# Side-chain recognition between a minibinder and a TetR/AcrR regulator

The target is a TetR/AcrR family transcriptional regulator from Actinomycetes.

Target sequence: MTRLTADDWAAAALAALAEGGLSAVAVEPVAQRLGVSKGSFYWHFANRRALVEAALRRWEADTERVISGLERIPEPAERMRALLERAFGDPRDAAVSFRLISEADDPLVGEVARRVSSRRLAYMEEILRQAGRPAEEARGLAVSAYGKYLGLAALVRVGALDEPPASVDSATAELGL

Starting minibinder sequence: DWTPEEKEEIKGFLEFARFQLDQADTEKEKELFKELISILENMDDAEEALNLVQTKLQEFLAQ

Here is the predicted structure of the unmutated complex.
Amino acid sequence: MTRLTADDWAAAALAALAEGGLSAVAVEPVAQRLGVSKGSFYWHFANRRALVEAALRRWEADTERVISGLERIPEPAERMRALLERAFGDPRDAAVSFRLISEADDPLVGEVARRVSSRRLAYMEEILRQAGRPAEEARGLAVSAYGKYLGLAALVRVGALDEPPASVDSATAELGL
Amino acid sequence: DWTPEEKEEIKGFLEFARFQLDQADTEKEKELFKELISILENMDDAEEALNLVQTKLQEFLAQ
């Protein structure tokens, strides 16, 4: 009865991407994940490429939604801790982020991945500067933290780690907060 | 020339559009799906054709 929305498909595509990479974002695998026919797809998307675009837009929108919600926290150290809690509580985003950055040779994926990564780095840097860090230290810490986030996702993906060893407490301490 | 992937994408949407035309209940639906089929059958650039049909379908649904 109730028809799936374009956003339902985009969310399922991101879930598929986290588990199987960009190649898993395809009509049949995503329809199977949703429990619907391929015909349901074409009401929303002309082709696989359109679904990939929708998934990328949702990933970017999810990033902006997290940032917007965190702006309600006035104290910078507390805001950074909340950001880290969201990041480590969302292993799907870590997997998506790593896989999309790895697929940056695709021009659309590369553009959105660059834009989202730059946005996330800038936001962390901003929080650290508001917490009193000089600009160069804030940037270095933001780069280190985000690199670790991505690197831990990669190590979990290949089975070198069973689960990320990092915690909100350890990550907060590394940032001097 | 279209790549194999482009050919398959056009085929997939054409099958959907032809099914929907066959099932259409209103003249507006019939006109829409006839137009989408025409675009897919006649445009030279597969990516442009697929983008255009998606746009037109979404505009129809937004009415």

Every structure and every effect on binding described here comes from computation rather than experiment.

## Around the target's Trp43

The starting design serves as the reference until a variant outranks it. The first replacement is Q58V, in helix 3 of the binder, where Gln58 forms a hydrogen bond to the backbone of the target's Trp43. It is predicted to impair binding, and the variant cannot be placed reliably on the target. Valine is short and has no polar group, so loss of the hydrogen bond is a plausible cause.

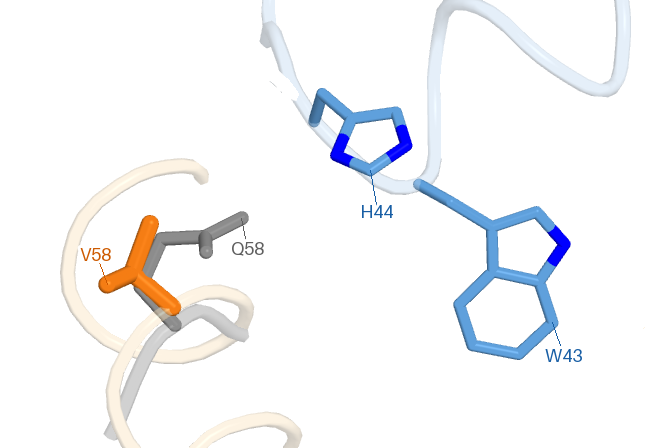
Q58V is laid onto the reference pose near the target's Trp43 and His44, with the old side chain gray, the new one orange and target residues blue. Only one of the repeated predictions is pictured each time, with dashes for its possible hydrogen bonds; only those that persist from model to model count as bonds in the text.

Q20L changes a glutamine in helix 1 that rests against the target's Trp43. Predicted affinity decreases, and no dependable bound arrangement emerges. Although leucine might seem a natural partner for an indole ring, the shape or polarity of glutamine may suit this spot better.

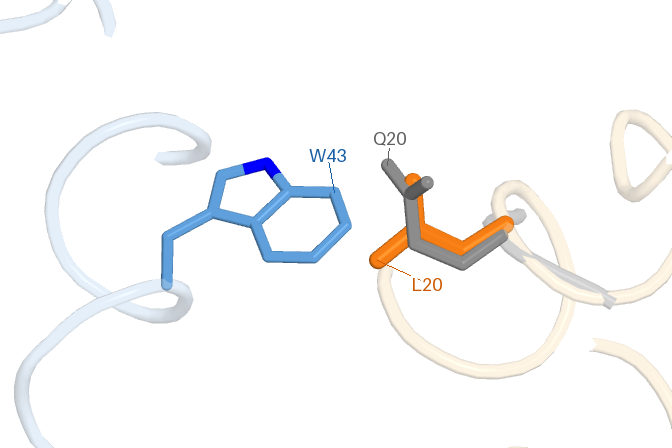
Q20L is overlaid on the reference pose beside the target's Trp43.

Phe16, a turn earlier in the binder's helix 1, lies against the target's Tyr42 and Trp43. With F16L, the modelled interaction gets weaker, and the binder's placement becomes uncertain. Leucine is still hydrophobic, but it probably cannot match the broad surface that a phenyl ring offers to aromatic neighbours.

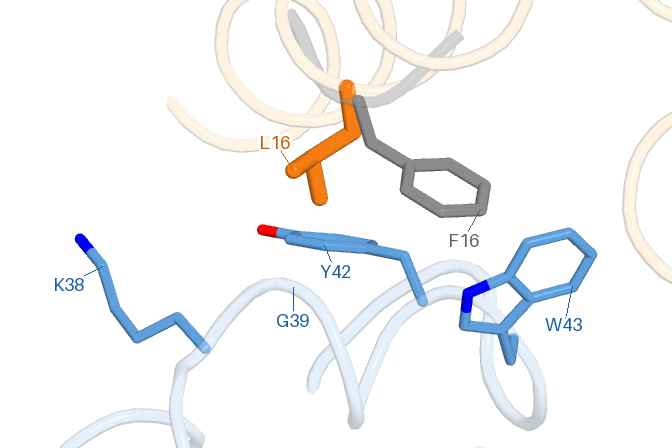
F16L is superimposed on the reference pose with the target's Lys38, Gly39, Tyr42 and Trp43.

## Helix 1 and the target loop

E9T replaces a helix 1 glutamate that both touches and hydrogen-bonds to Asn47, in a loop of the target. The replacement is expected to hurt, so the starting design remains the reference. The new contacts cannot be assigned with confidence, but threonine may be too short to reach the loop.

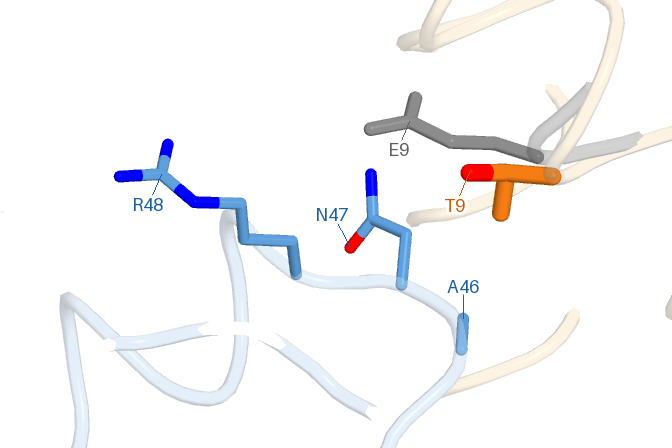
E9T is laid onto the reference pose near the target's Ala46, Asn47 and Arg48.

F13W enlarges an aromatic residue in helix 1 that contacts the target's helical Tyr42 and loop residue Ala46. Predicted affinity increases greatly. The binder's Trp13 keeps both partners and adds a hydrogen bond to the backbone of Ala46, while its neighbour Phe16 gains contact with the target's Gly39. The likely advantage is that indole combines an aromatic face with an NH donor, which phenylalanine lacks. This variant becomes the reference, and F13W is carried forward.

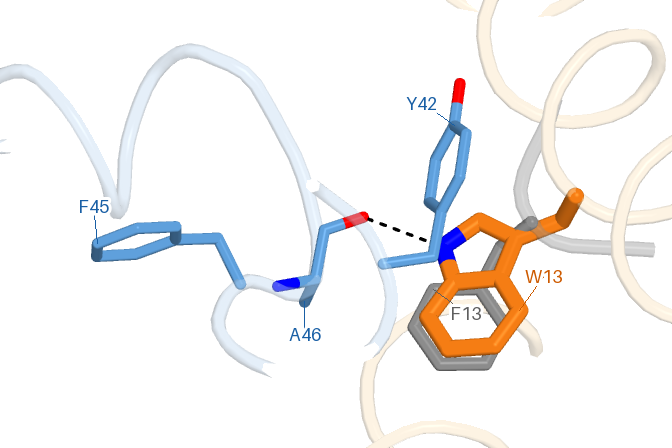
F13W is shown with the target's Tyr42, Phe45 and Ala46.

## The aromatic patch and its edges

In this reference, the binder's Phe16 meets the target's Gly39, Tyr42 and Trp43. The F16V variant is expected to be a much weaker binder, and it has no well-defined position on the target. A small, branched side chain presumably leaves much of the patch uncovered, and valine is also less favorable in a helix.

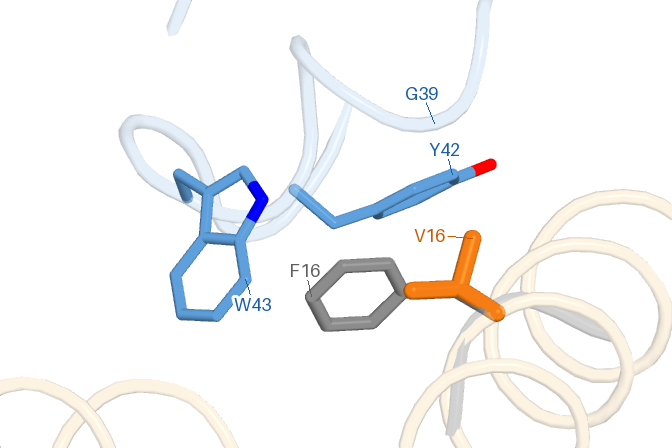
F16V is overlaid on the reference pose with the target's Gly39, Tyr42 and Trp43.

Q20R puts a long, positively charged side chain where the binder's Gln20 touches the target's Trp43. It is predicted to impair binding. Arginine still lies against Trp43, so the contacts do not explain the decline. Taken with the leucine variant, the result suggests a preference for a neutral, polar side chain here.

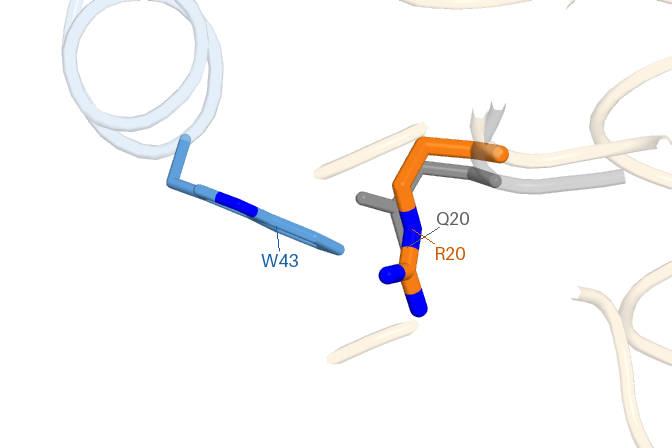
Q20R is shown beside the target's Trp43.

Near the end of helix 3, L61H replaces a leucine that also sits against the target's Trp43. The modelled interaction gets weaker. Histidine only grazes the target's Arg3, and neither it nor the binder's Gln20 keeps contact with Trp43. Leucine's nonpolar surface probably helps close the binder around the indole in a way that the more polar imidazole does not.

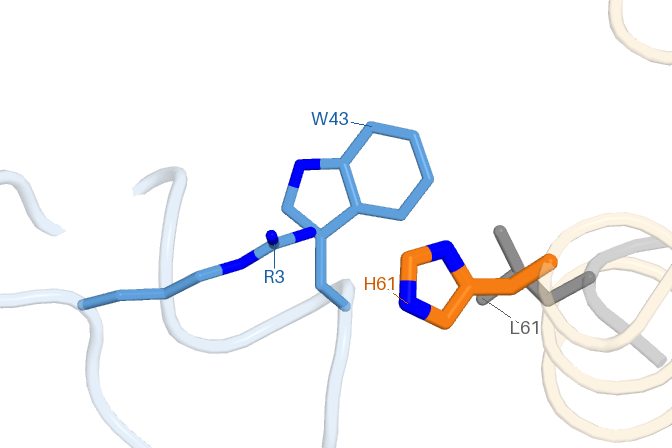
L61H appears with the target's Arg3 and Trp43.

## The face of helix 3

The binder's Gln54 contacts the target's Phe45 and Ala46 and hydrogen-bonds to the backbone of its His44. Q54H is predicted to improve binding substantially. Histidine retains the packing against Phe45 and Ala46 without the hydrogen bond. A flat, compact ring may fit this loop better than a flexible amide, though the contacts alone do not account for so large a gain. The reference now carries both F13W and Q54H.

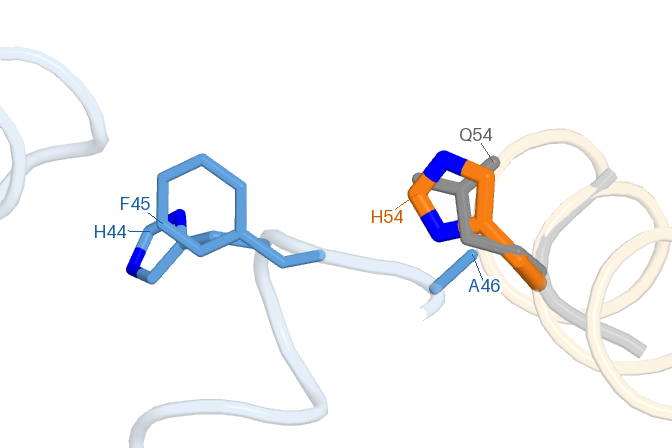
Q54H is shown with the target's His44, Phe45 and Ala46.

L57R introduces a charge into helix 3, where Leu57 rests on the target's Trp43. Predicted affinity decreases sharply, and no trustworthy binding geometry is found. Arginine can pair with aromatic rings, but here it would probably have to shed water and fit its long side chain into a nonpolar space suited to leucine.

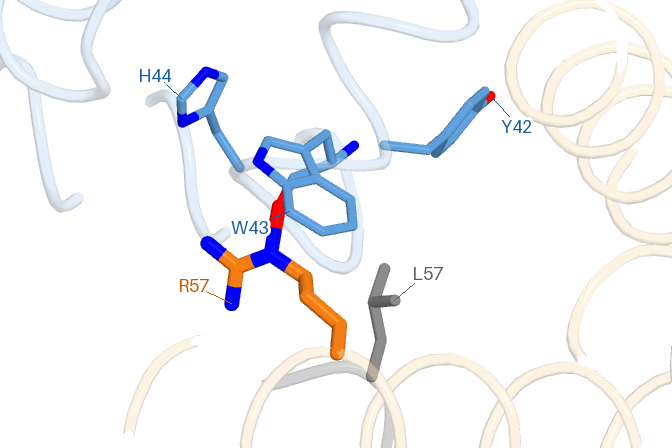
L57R is drawn with the target's Tyr42, Trp43 and His44.

H54W places a larger ring where the binder's His54 meets the target's Phe45 and Ala46. This replacement is expected to hurt. Tryptophan keeps those contacts and reaches the target's His44, but the binder's Glu9 and Gln58 lose the hydrogen bonds they make in the reference to the target backbone at Arg48 and Trp43, respectively. The extra bulk may shift the binder, so that added local contact costs good geometry elsewhere.

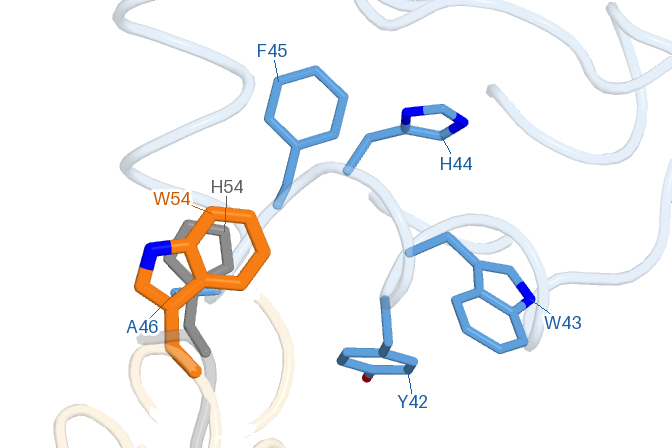
H54W is shown with the target's Tyr42, Trp43, His44, Phe45 and Ala46.

## Backbone contacts and the target helix

E9P replaces the binder's Glu9, which in the reference touches the target's Asn47 and hydrogen-bonds to the backbone of its Arg48. The modelled interaction gets much weaker. Proline makes no consistent contact, although the binder's Trp2 and Glu6 now meet the target's Arg48 and Ala26, respectively. Like threonine, proline lacks glutamate's reach and charge, and it may also distort helix 1.

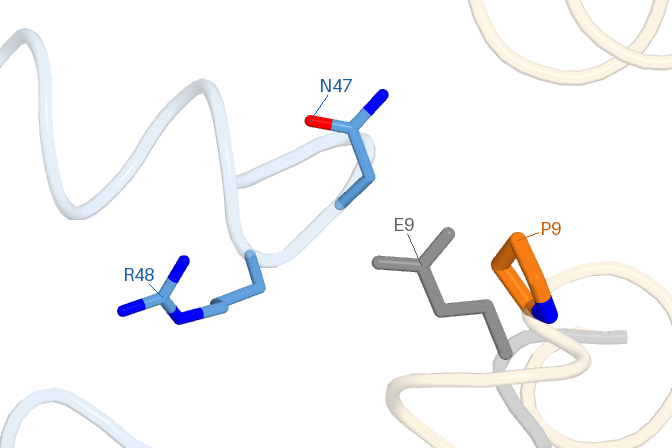
E9P appears beside the target's Asn47 and Arg48.

F16S substitutes a small polar side chain for the binder ring that spans the target's Gly39, Tyr42 and Trp43. It is predicted to impair binding severely, and the bound arrangement is left unresolved. As with leucine and valine, the likely problem is the loss of an aromatic surface that fits this patch.

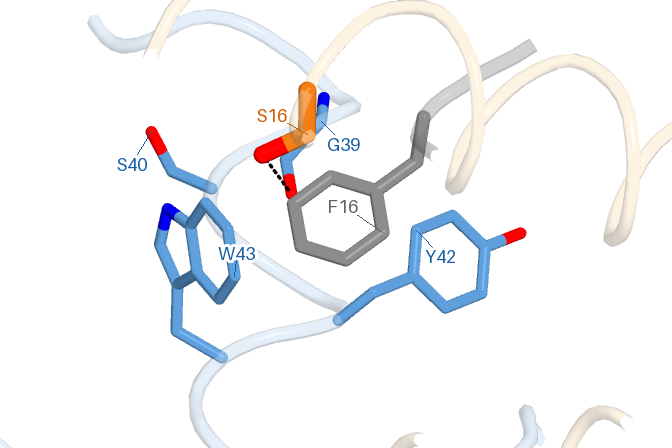
F16S is drawn with the target's Gly39, Ser40, Tyr42 and Trp43.

Q58K exchanges an amide for a charged amine where the binder's Gln58 hydrogen-bonds to the backbone of the target's Trp43. The variant is expected to be a weaker binder. Lysine finds no stable partner, while the binder's His54 gains packing with the target's His44 and hydrogen bonds to the target backbone at His44 and Phe45. These apparently do not compensate. Together with valine, lysine suggests that position 58 depends on a well-placed amide.

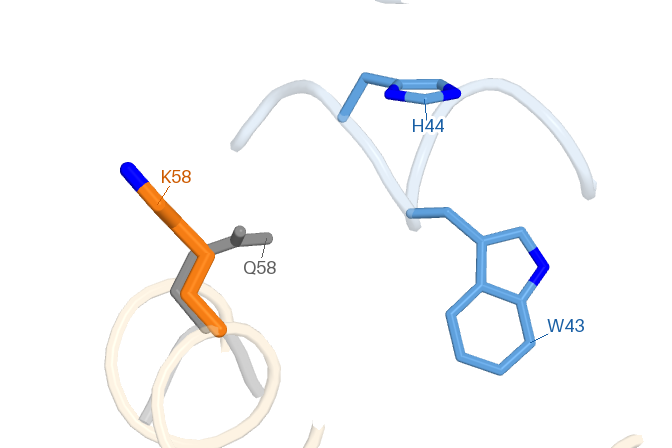
Q58K is shown with the target's Trp43 and His44.

## The margins of the interface

G12L adds a side chain to helix 1, where Gly12 only brushes the target's Tyr42. Predicted affinity decreases steeply, even though leucine now packs against Tyr42. The new contact does not explain the loss. One possibility is that glycine leaves room for a close approach to the target, which leucine obstructs.

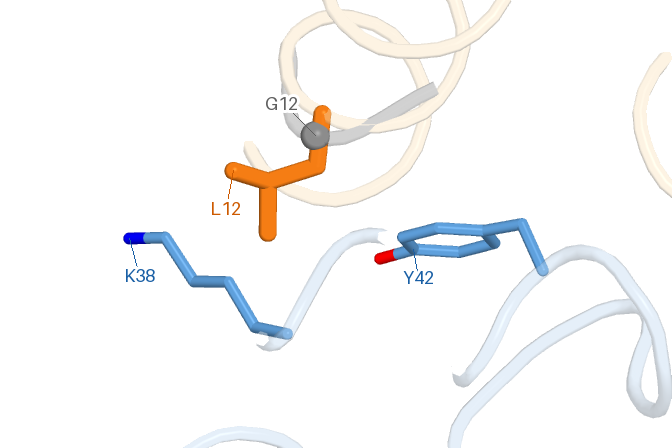
G12L appears with the target's Lys38 and Tyr42.

In helix 3, L50V shortens a leucine that makes only light contact with the target's Ala46 and Asn47. Predicted affinity is essentially unchanged, and the reference keeps leucine. Valine settles against Ala46, while the binder's Glu9 loses its hydrogen bond to the backbone of the target's Arg48. These changes may offset each other, or both may matter little.

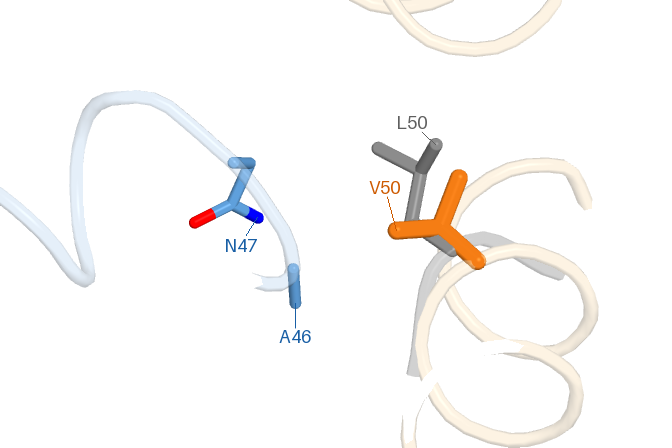
L50V is shown beside the target's Ala46 and Asn47.

## The rings beside the target's Tyr42

W13Y replaces the binder tryptophan that contacts the target's Tyr42 and Ala46 and hydrogen-bonds to the latter's backbone. It is expected to hurt considerably. Tyrosine keeps the packing but loses the bond, while the binder's His54 gains packing and a backbone hydrogen bond with the target's His44. Tyrosine thus makes the same contacts as the original phenylalanine, suggesting that its hydroxyl is poorly placed to stand in for the indole NH.

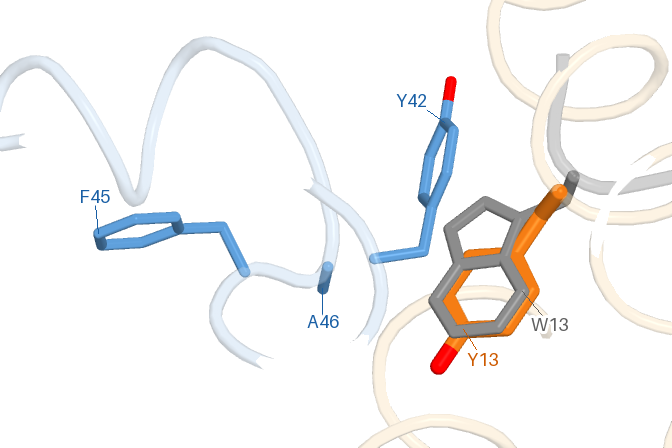
W13Y is drawn with the target's Tyr42, Phe45 and Ala46.

F16W enlarges the binder ring that lies against the target's Gly39, Tyr42 and Trp43. The modelled interaction gets far weaker. Tryptophan still meets Gly39 and Trp43 but loses Tyr42, perhaps because the larger ring must turn to fit. Since the smaller replacements also rank lower, this position appears to select for shape as well as aromatic character.

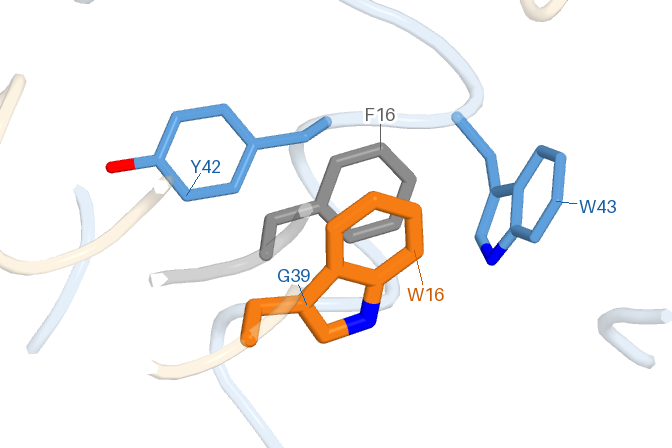
F16W is shown with the target's Gly39, Tyr42 and Trp43.

## What the target surface favors

The best design in the series carries F13W and Q54H, and it is predicted to bind much more strongly than the starting design, with a confidently modelled interface.

Its sequence: DWTPEEKEEIKGWLEFARFQLDQADTEKEKELFKELISILENMDDAEEALNLVHTKLQEFLAQ

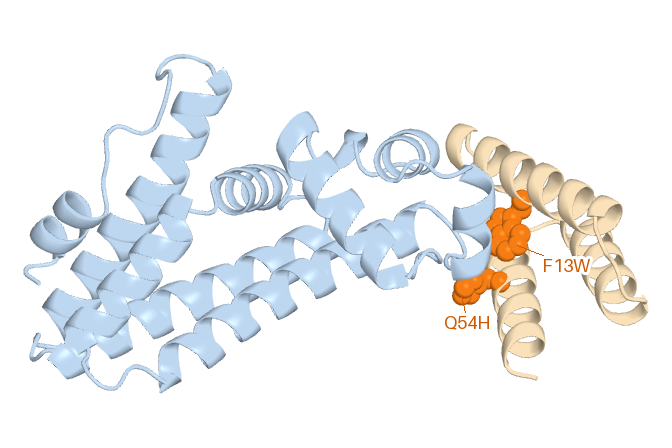
The whole final complex is shown with the target pale blue, the binder pale orange and the side chains changed by F13W and Q54H as orange spheres.

The predictions favor a binder that surrounds the target's Trp43 and fits closely against the adjoining Tyr42 and the loop from Phe45 to Asn47. Around Trp43, the preferred binder residues are phenylalanine at 16, neutral glutamine at 20, nonpolar leucines at 57 and 61, and glutamine at 58 to reach the backbone. The binder's Phe33, in helix 2, also touches Trp43, but no variant tests it.

Along the loop, the predictions favor tryptophan at binder position 13, for packing combined with a backbone hydrogen bond, and a compact histidine at 54. Glutamate is preferred at 9, although its bond to the target's Arg48 may be dispensable, and position 50 accepts leucine or valine.

The predictions disfavor bulk at binder position 12, tryptophan in place of Phe16 or His54, smaller side chains at 16, proline at 9, and positive charge at 20, 57 or 58. On this surface, a side chain of matching size with well-placed polar groups is expected to serve better than one that merely touches more of the target.